Designing a minibinder against a Bacteroidota alpha/beta hydrolase

This site on an alpha/beta hydrolase from Bacteroidota poses a mixed chemical problem. The edge of a beta strand offers backbone hydrogen bonds, while the neighbouring helices present greasy side chains among lysines and serines. A binder has to satisfy these polar groups and cover the hydrophobic surface between them.

Target sequence: MSEKIAVLVGGSDLFSGMRGISKGTKHIYKAIHESFDEVVIINYNYFLDFGSSLKKLFNYLSSKSNTTYVILYGYSKGGDVVLQLSRMLQSALNINLLITIDVANGPWSHKIDRTIPHNVKKNINVYQSIPNFPLRSYGMQTVAVSADTIIENIDLTRQNIQGIAVTHSTIENLMVDKVITWIKTNVE

Starting binder, 64 residues: MDDDLDEVLERAEEAADEAGEDSEVEVEIDSDDESIDVEKVRIFSERKGGLSVLILILKPKKRR

Structure prediction before any mutation:
Amino acid sequence: MSEKIAVLVGGSDLFSGMRGISKGTKHIYKAIHESFDEVVIINYNYFLDFGSSLKKLFNYLSSKSNTTYVILYGYSKGGDVVLQLSRMLQSALNINLLITIDVANGPWSHKIDRTIPHNVKKNINVYQSIPNFPLRSYGMQTVAVSADTIIENIDLTRQNIQGIAVTHSTIENLMVDKVITWIKTNVE
Amino acid sequence: MDDDLDEVLERAEEAADEAGEDSEVEVEIDSDDESIDVEKVRIFSERKGGLSVLILILKPKKRR
């Protein structure tokens, strides 16, 4: 039985202690954790550069068997984190599912490298492209480096779901049930 | 479940504070503590000027 690992990186909780785990990410964790041998959660202050910590995580994951089943989930800045992590892992680990929700880095959202590396089997990327206030975070489509990677780009710009406008701040909570379904369907 | 994860985070922050800046700490959680749905946590911590990153590697209790 191969090991199953999920990595969950939610949005930063800017004002409630700056160390919280977002409500959507907690909900996802609660729904899926029983399906995995390990669940990695990254809790961070929005403005901290976490290159050293990410390298430690990379080294940890690189020690895993190449048969390990890996799911990465990232929302907002957490999305940029999992994109970086997936690229770091190109020679070490395949990623069975990469779910990215409104990948952003505040005013630097336009500078994010949104290419999906060849070690990713499937990316589901949900986004909306209207910058929020005050950080000006927004998402955009992803593009695969390899034709073998399955990409699903879901553009929710200016959409409403269940009577609620999709914005950078609402998009994770509106997508939680679908993310849970995507993870559970793929981890079978 | 919300309380369970918040409790694990709180324990992780306490362990990271004791270990100091830029630490790697492993905490085993007593399997008899049924209020917590995790048996082991490995923590990578980085702190700078009141800002922090905590990477929590959680091993959920056996499920079946």

Every structure and outcome here comes from computation, and none from measurement. Each step mutates the best design so far, called the parent, and is judged against it. Mutations always refer to the binder.

Step 1. Is it worth combining Leu5Ala, Asp22Asn, Ile55Ser and Leu56Arg?

Result: Probably not; predicted binding falls sharply, and the parent stays. In the parent, Leu5 rests on the target's Ile21, Lys26, Tyr29 and Ile41, and Asp22 forms a salt bridge with target Lys56. Ile55 lies against target Ile42, Ser53 and Leu57, while Leu56 pairs its backbone with target Ile41. The variant cannot be placed reliably, so its contacts are unknown. Lost hydrophobic bulk is a plausible cause, but no mutation can be singled out.

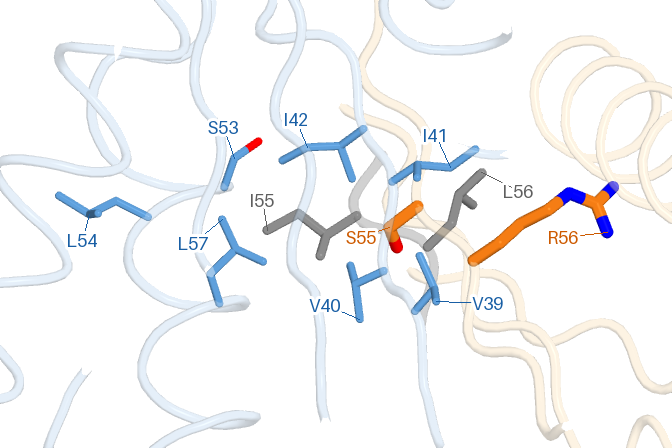
Ile55Ser and Leu56Arg near target Ile41, Ile42 and Leu57, with old side chains gray, new ones orange and target residues blue. In every panel, a dashed line is a polar contact in that particular model; the text goes by what most predictions agree on, which may be fewer bonds.

Step 2. Does the Asp22His variant represent an improvement in binding?

Result: No; predicted binding is neither better nor worse, and the parent stays. On the binder's first strand, histidine gives up the salt bridge to target Lys56 and only grazes target Ser52. That charge pair appears dispensable, although a new hydrogen bond from binder Glu46 to target Ser52 may compensate.

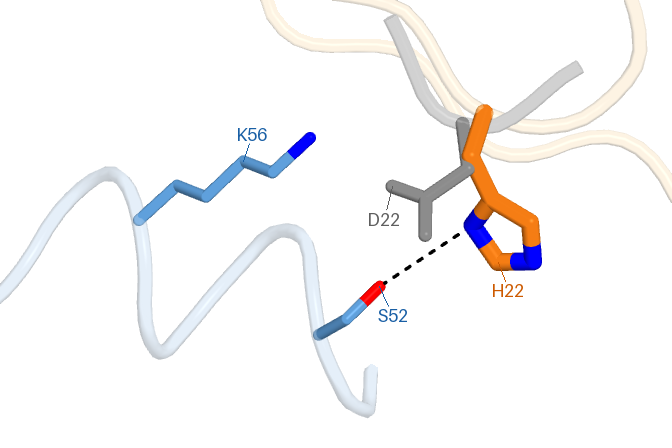
Asp22His with target Ser52 and Lys56.

Step 3. Does Ser45Ala bring about stronger binding than the parent's?

Result: Yes, stronger binding is predicted, and this becomes the parent. Serine, on the second strand, only brushes target Ser53 and Lys56, and alanine only brushes Ser53. Elsewhere, binder Leu51 shifts from target Asn45 and Leu48 to Met18, and binder Glu13 loses its salt bridge to target Arg19. These contacts do not clearly explain the gain.

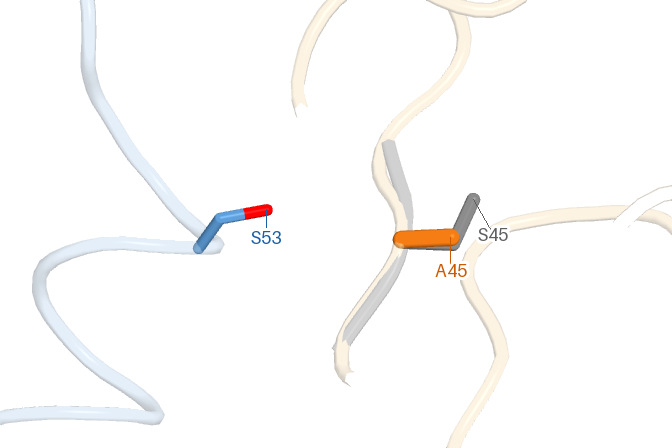
Ser45Ala beside target Ser53.

Step 4. Would you expect Leu5Ile with Ser23Gly to help the binder engage the target?

Result: No, modelled engagement seems unaffected, and neither is kept. In the binder's helix, Leu5 contacts target Ile21, Lys26 and Tyr29, whereas isoleucine contacts Lys26 and Ile41. Position 23 stays at the fringe of target Lys56 as either serine or glycine. The patch under the helix seems to accept either hydrophobic shape.

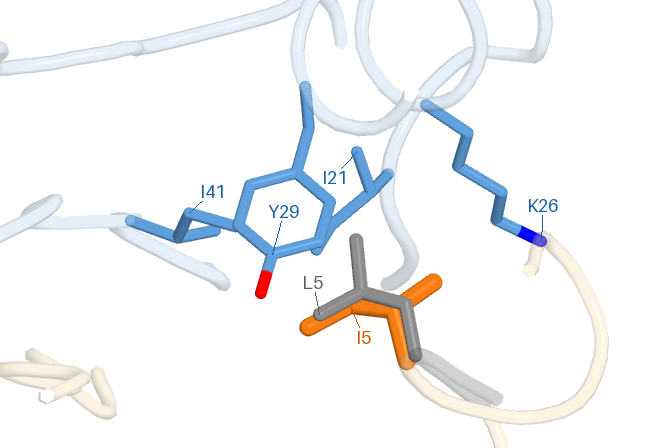
Leu5Ile among target Ile21, Lys26, Tyr29 and Ile41.

Step 5. What verdict would you give Glu24Asp, Ile43Val, Glu46Ser and Leu56Tyr together?

Result: Favourable; computed binding goes up, and all four are carried forward. Ser46 keeps the glutamate's hydrogen bonds to the side chains of target Ser52 and Ser53, and now bonds to Ser53 through its own backbone too. A short polar residue may fit more closely there. Tyr56, like the leucine, pairs with and leans on target Ile41. Asp24 comes just within reach of target Lys56, and position 43 makes no lasting contact before or after. The credit belongs to the group.

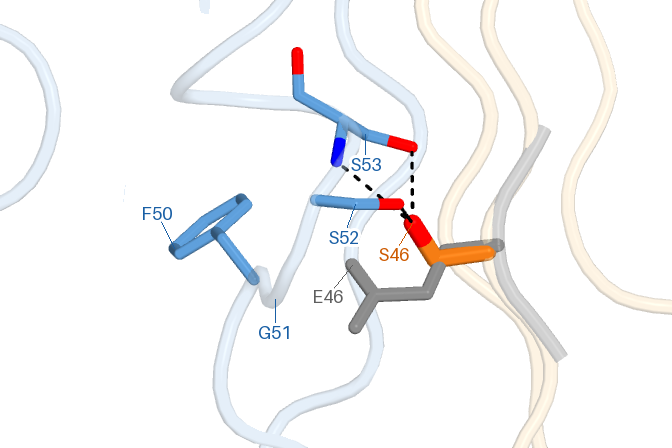
Glu46Ser near target Phe50, Gly51, Ser52 and Ser53.

Step 6. Is the combination of Asp6Tyr, Phe44Gln, Tyr56Phe and Arg63Tyr worth making?

Result: Probably not; binding is predicted to fall, and the set is dropped. Phe44 covers Ser53, Lys56, Leu57 and Tyr60 on a target helix, while glutamine scarcely reaches Lys56. Tyr6 trades a salt bridge with target Lys26 for packing on Lys26 and Ile21 and a hydrogen bond to the Ile21 backbone. Tyr63 loses the arginine's salt bridge to target Glu34, and Phe56 preserves the contacts with target Ile41. Uncovering the helix is a likely cost, though the lost charge pairs may contribute.

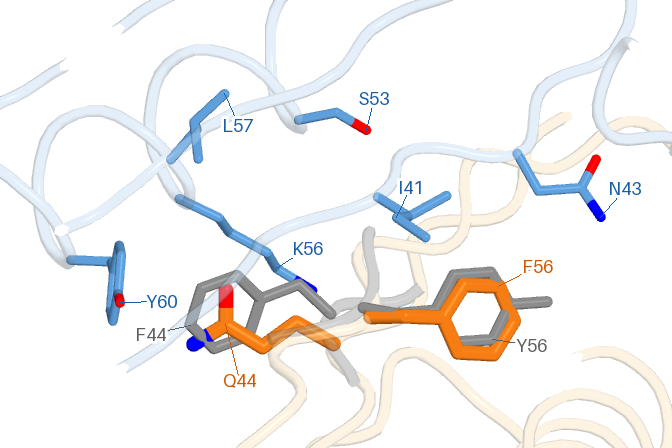
Tyr56Phe and Phe44Gln with target Ile41, Lys56, Leu57 and Tyr60.

Step 7. Does the Ile29Phe variant improve binding to the target?

Result: Yes, an improvement is predicted, and it becomes the parent. Neither side chain at this first-strand position keeps any contact with the target, so the interface offers no explanation. The larger ring might help the binder's own fold pack.

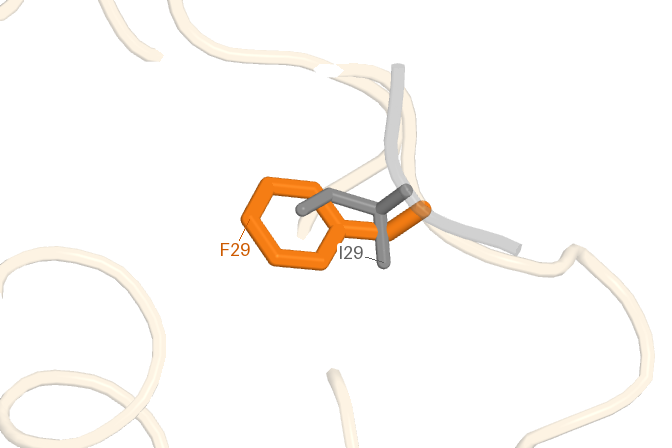
Ile29Phe, with no target residue close enough to draw.

Step 8. Does Arg42Gly give stronger binding than the parent's?

Result: No, predicted binding weakens, and arginine stays. Arg42, on the second strand, only skims target Tyr60, and glycine loses even that. Binder Ile57 also leaves target Val40, although Leu9 gains contact with target Ile21. Glycine is flexible and a poor strand former, so the cost may come from a looser sheet.

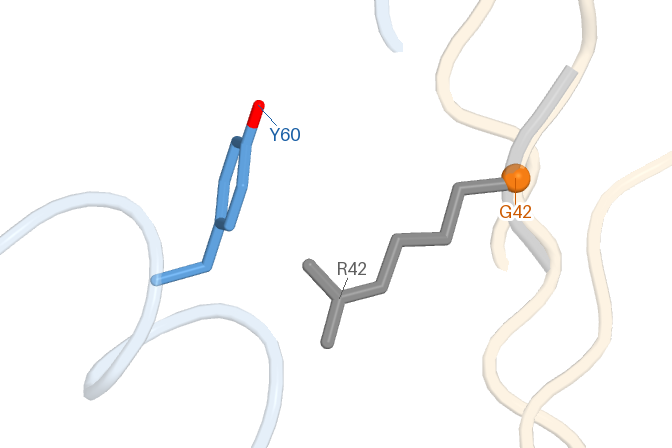
Arg42Gly beside target Tyr60.

Step 9. Would you expect Glu13Asp to help engagement?

Result: No, engagement looks unchanged in the prediction, and the parent stays. This helix position has no stable target contact in the current parent, and aspartate adds none. Shortening an unpaired acid plausibly matters little.

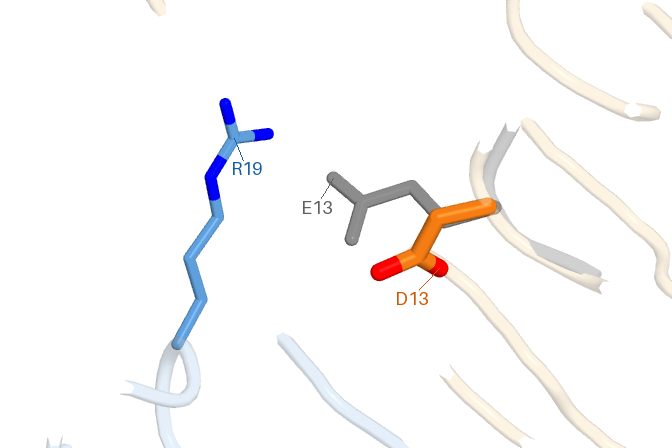
Glu13Asp near target Arg19.

Step 10. What is the verdict on Glu13Lys with Ser52Trp?

Result: Favourable; predicted binding rises, and both pass to the new parent. Lys13 reaches target Met18, which the glutamate did not. On the third strand, Trp52 gives up the serine's side-chain hydrogen bond to target Asn45, keeps the backbone bonds, and spreads over target Asp13, Asn43, Tyr44 and Asn45. Binder Leu9 also settles on target Ile21. Broader coverage may explain the gain, but this step cannot divide it between the mutations.

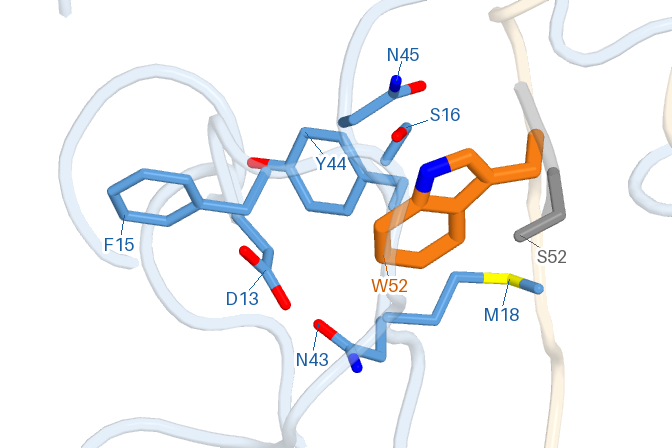
Ser52Trp with target Asp13, Asn43, Tyr44 and Asn45.

Step 11. Is it worth pairing Ser46Asp with Trp52Ser?

Result: Not for binding; no change is expected, and the parent stays. Asp46 loses the serine's hydrogen bonds to target Ser53, instead touching target Gly51 and bonding to the backbone of target Ser52. The binder's restored Ser52 makes only faint contact with target Asn43, Tyr44 and Asn45. The tryptophan therefore looks dispensable despite its broad footprint, unless Asp46 offsets its loss.

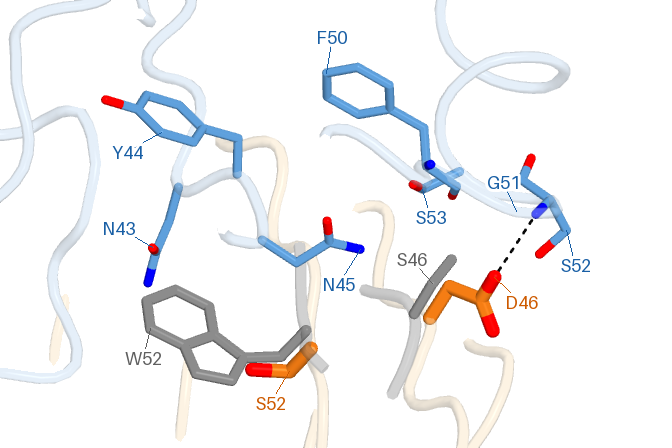
Trp52Ser and Ser46Asp with target Asn43, Tyr44, Asn45, Gly51 and Ser52.

Step 12. Does the variant with Leu9Ile and Ser23Ala represent an improvement?

Result: No; modelled binding holds level, and neither is kept. Isoleucine sits on target Ile21 as leucine does, and position 23 remains marginal to target Lys56. Both swaps are conservative, and the loss of packing by binder Tyr56 on target Ile41 and by Leu58 on target Tyr29 carries no evident cost.

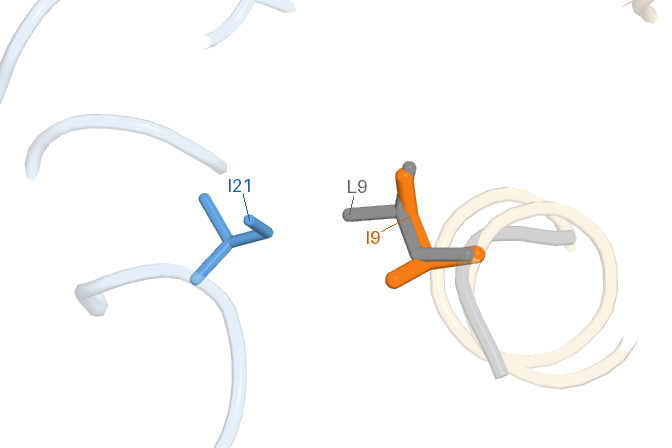
Leu9Ile beside target Ile21.

Step 13. Do Phe44Ser and Tyr56Leu bring about stronger binding?

Result: No, predicted binding weakens greatly, and the parent stays. Ser44 abandons the ring's packing on target Ser53, Lys56, Leu57 and Tyr60, retaining only a glancing contact with Lys56. Leu56 keeps the backbone pairing with target Ile41 but loses the side-chain packing. Nearby, binder Ser46 loses hydrogen bonds to target Ser52 and the Ser53 backbone. Because earlier parents tolerate Leu56, and step 6 also declines without Phe44, losing that ring is the likelier cause, though it is never tested alone.

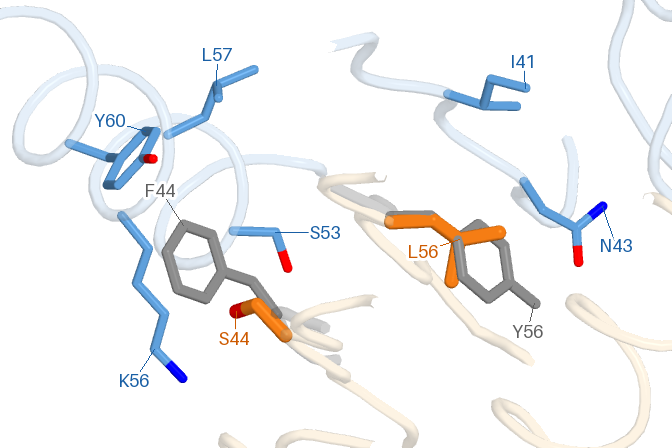
Tyr56Leu and Phe44Ser with target Ile41, Lys56, Leu57 and Tyr60.

Step 14. Would you expect Arg64Asn to help the binder engage?

Result: No, predicted engagement is about the same, and arginine stays. At the binder's tail, Arg64 makes slight contact with target Glu34, and asparagine makes none that persists. So loose an encounter probably contributes little.

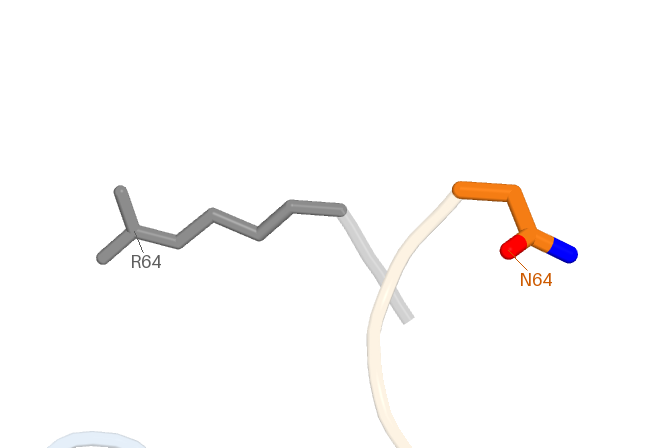
Arg64Asn, with the old binder laid onto the new pose and no target residue close enough to draw.

Step 15. What verdict would you give Pro60Leu?

Result: Neutral; computed binding is flat, and proline stays. Both residues rest on target His33 at the end of the binder's third strand. Leucine has the backbone NH that proline lacks, and it adds a backbone hydrogen bond and packing with target Asp37. Why these additions bring no gain is unclear.

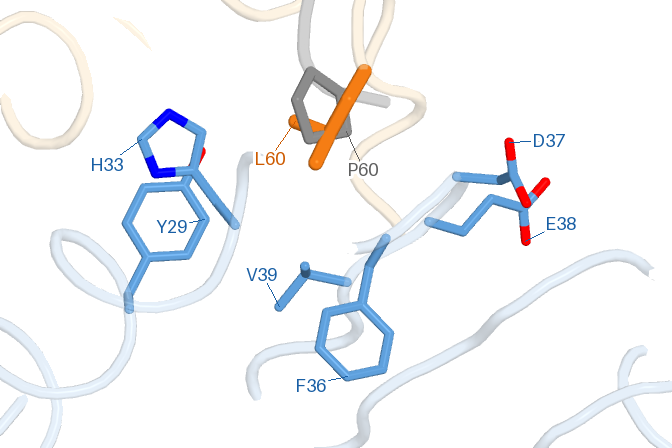
Pro60Leu with target His33 and Asp37.

The best design overall comes from step 10 and carries Glu13Lys, Glu24Asp, Ile29Phe, Ile43Val, Ser45Ala, Glu46Ser, Ser52Trp and Leu56Tyr. It is predicted to bind far better than the start, with a confidently modelled interface.

Final binder: MDDDLDEVLERAKEAADEAGEDSDVEVEFDSDDESIDVEKVRVFASRKGGLWVLIYILKPKKRR

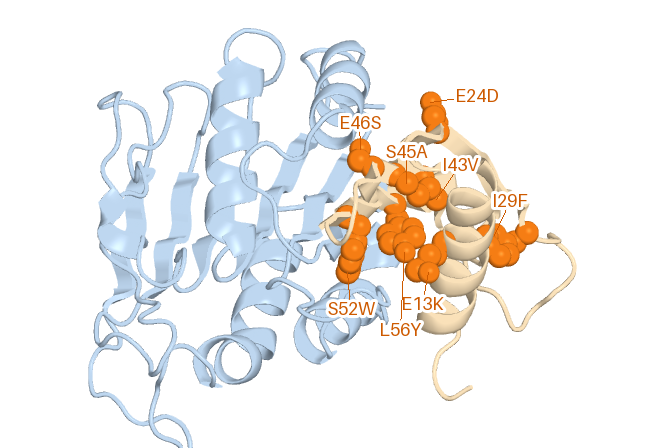
The final complex, with the target pale blue, the binder pale orange and side chains that differ from the start as orange spheres.

The predictions favour a binder that extends the target's sheet, with binder positions 52, 54, 56 and 58 pairing backbones with target Asn45, Asn43, Ile41 and Val39. On one side, hydrophobic Phe44, Ile55 and Ile57 cover the patch formed by target Val40, Ile42, Leu57 and Tyr60. On the other, Leu5, Leu9, Tyr56 and Leu58 meet target Ile21, Tyr29 and Ile41, with isoleucine also tolerated at binder positions 5 and 9.

A short polar residue at binder position 46 suits the region around target Ser52. Ala45 and Phe29 each help on their own despite little or no target contact. Lys13 and Trp52 are favoured as a pair, although the tryptophan may be optional, as may the salt bridge from Asp22. The predictions argue against glycine at position 42 and, on the evidence of combined mutations, against polar replacements for Phe44 or Ile55.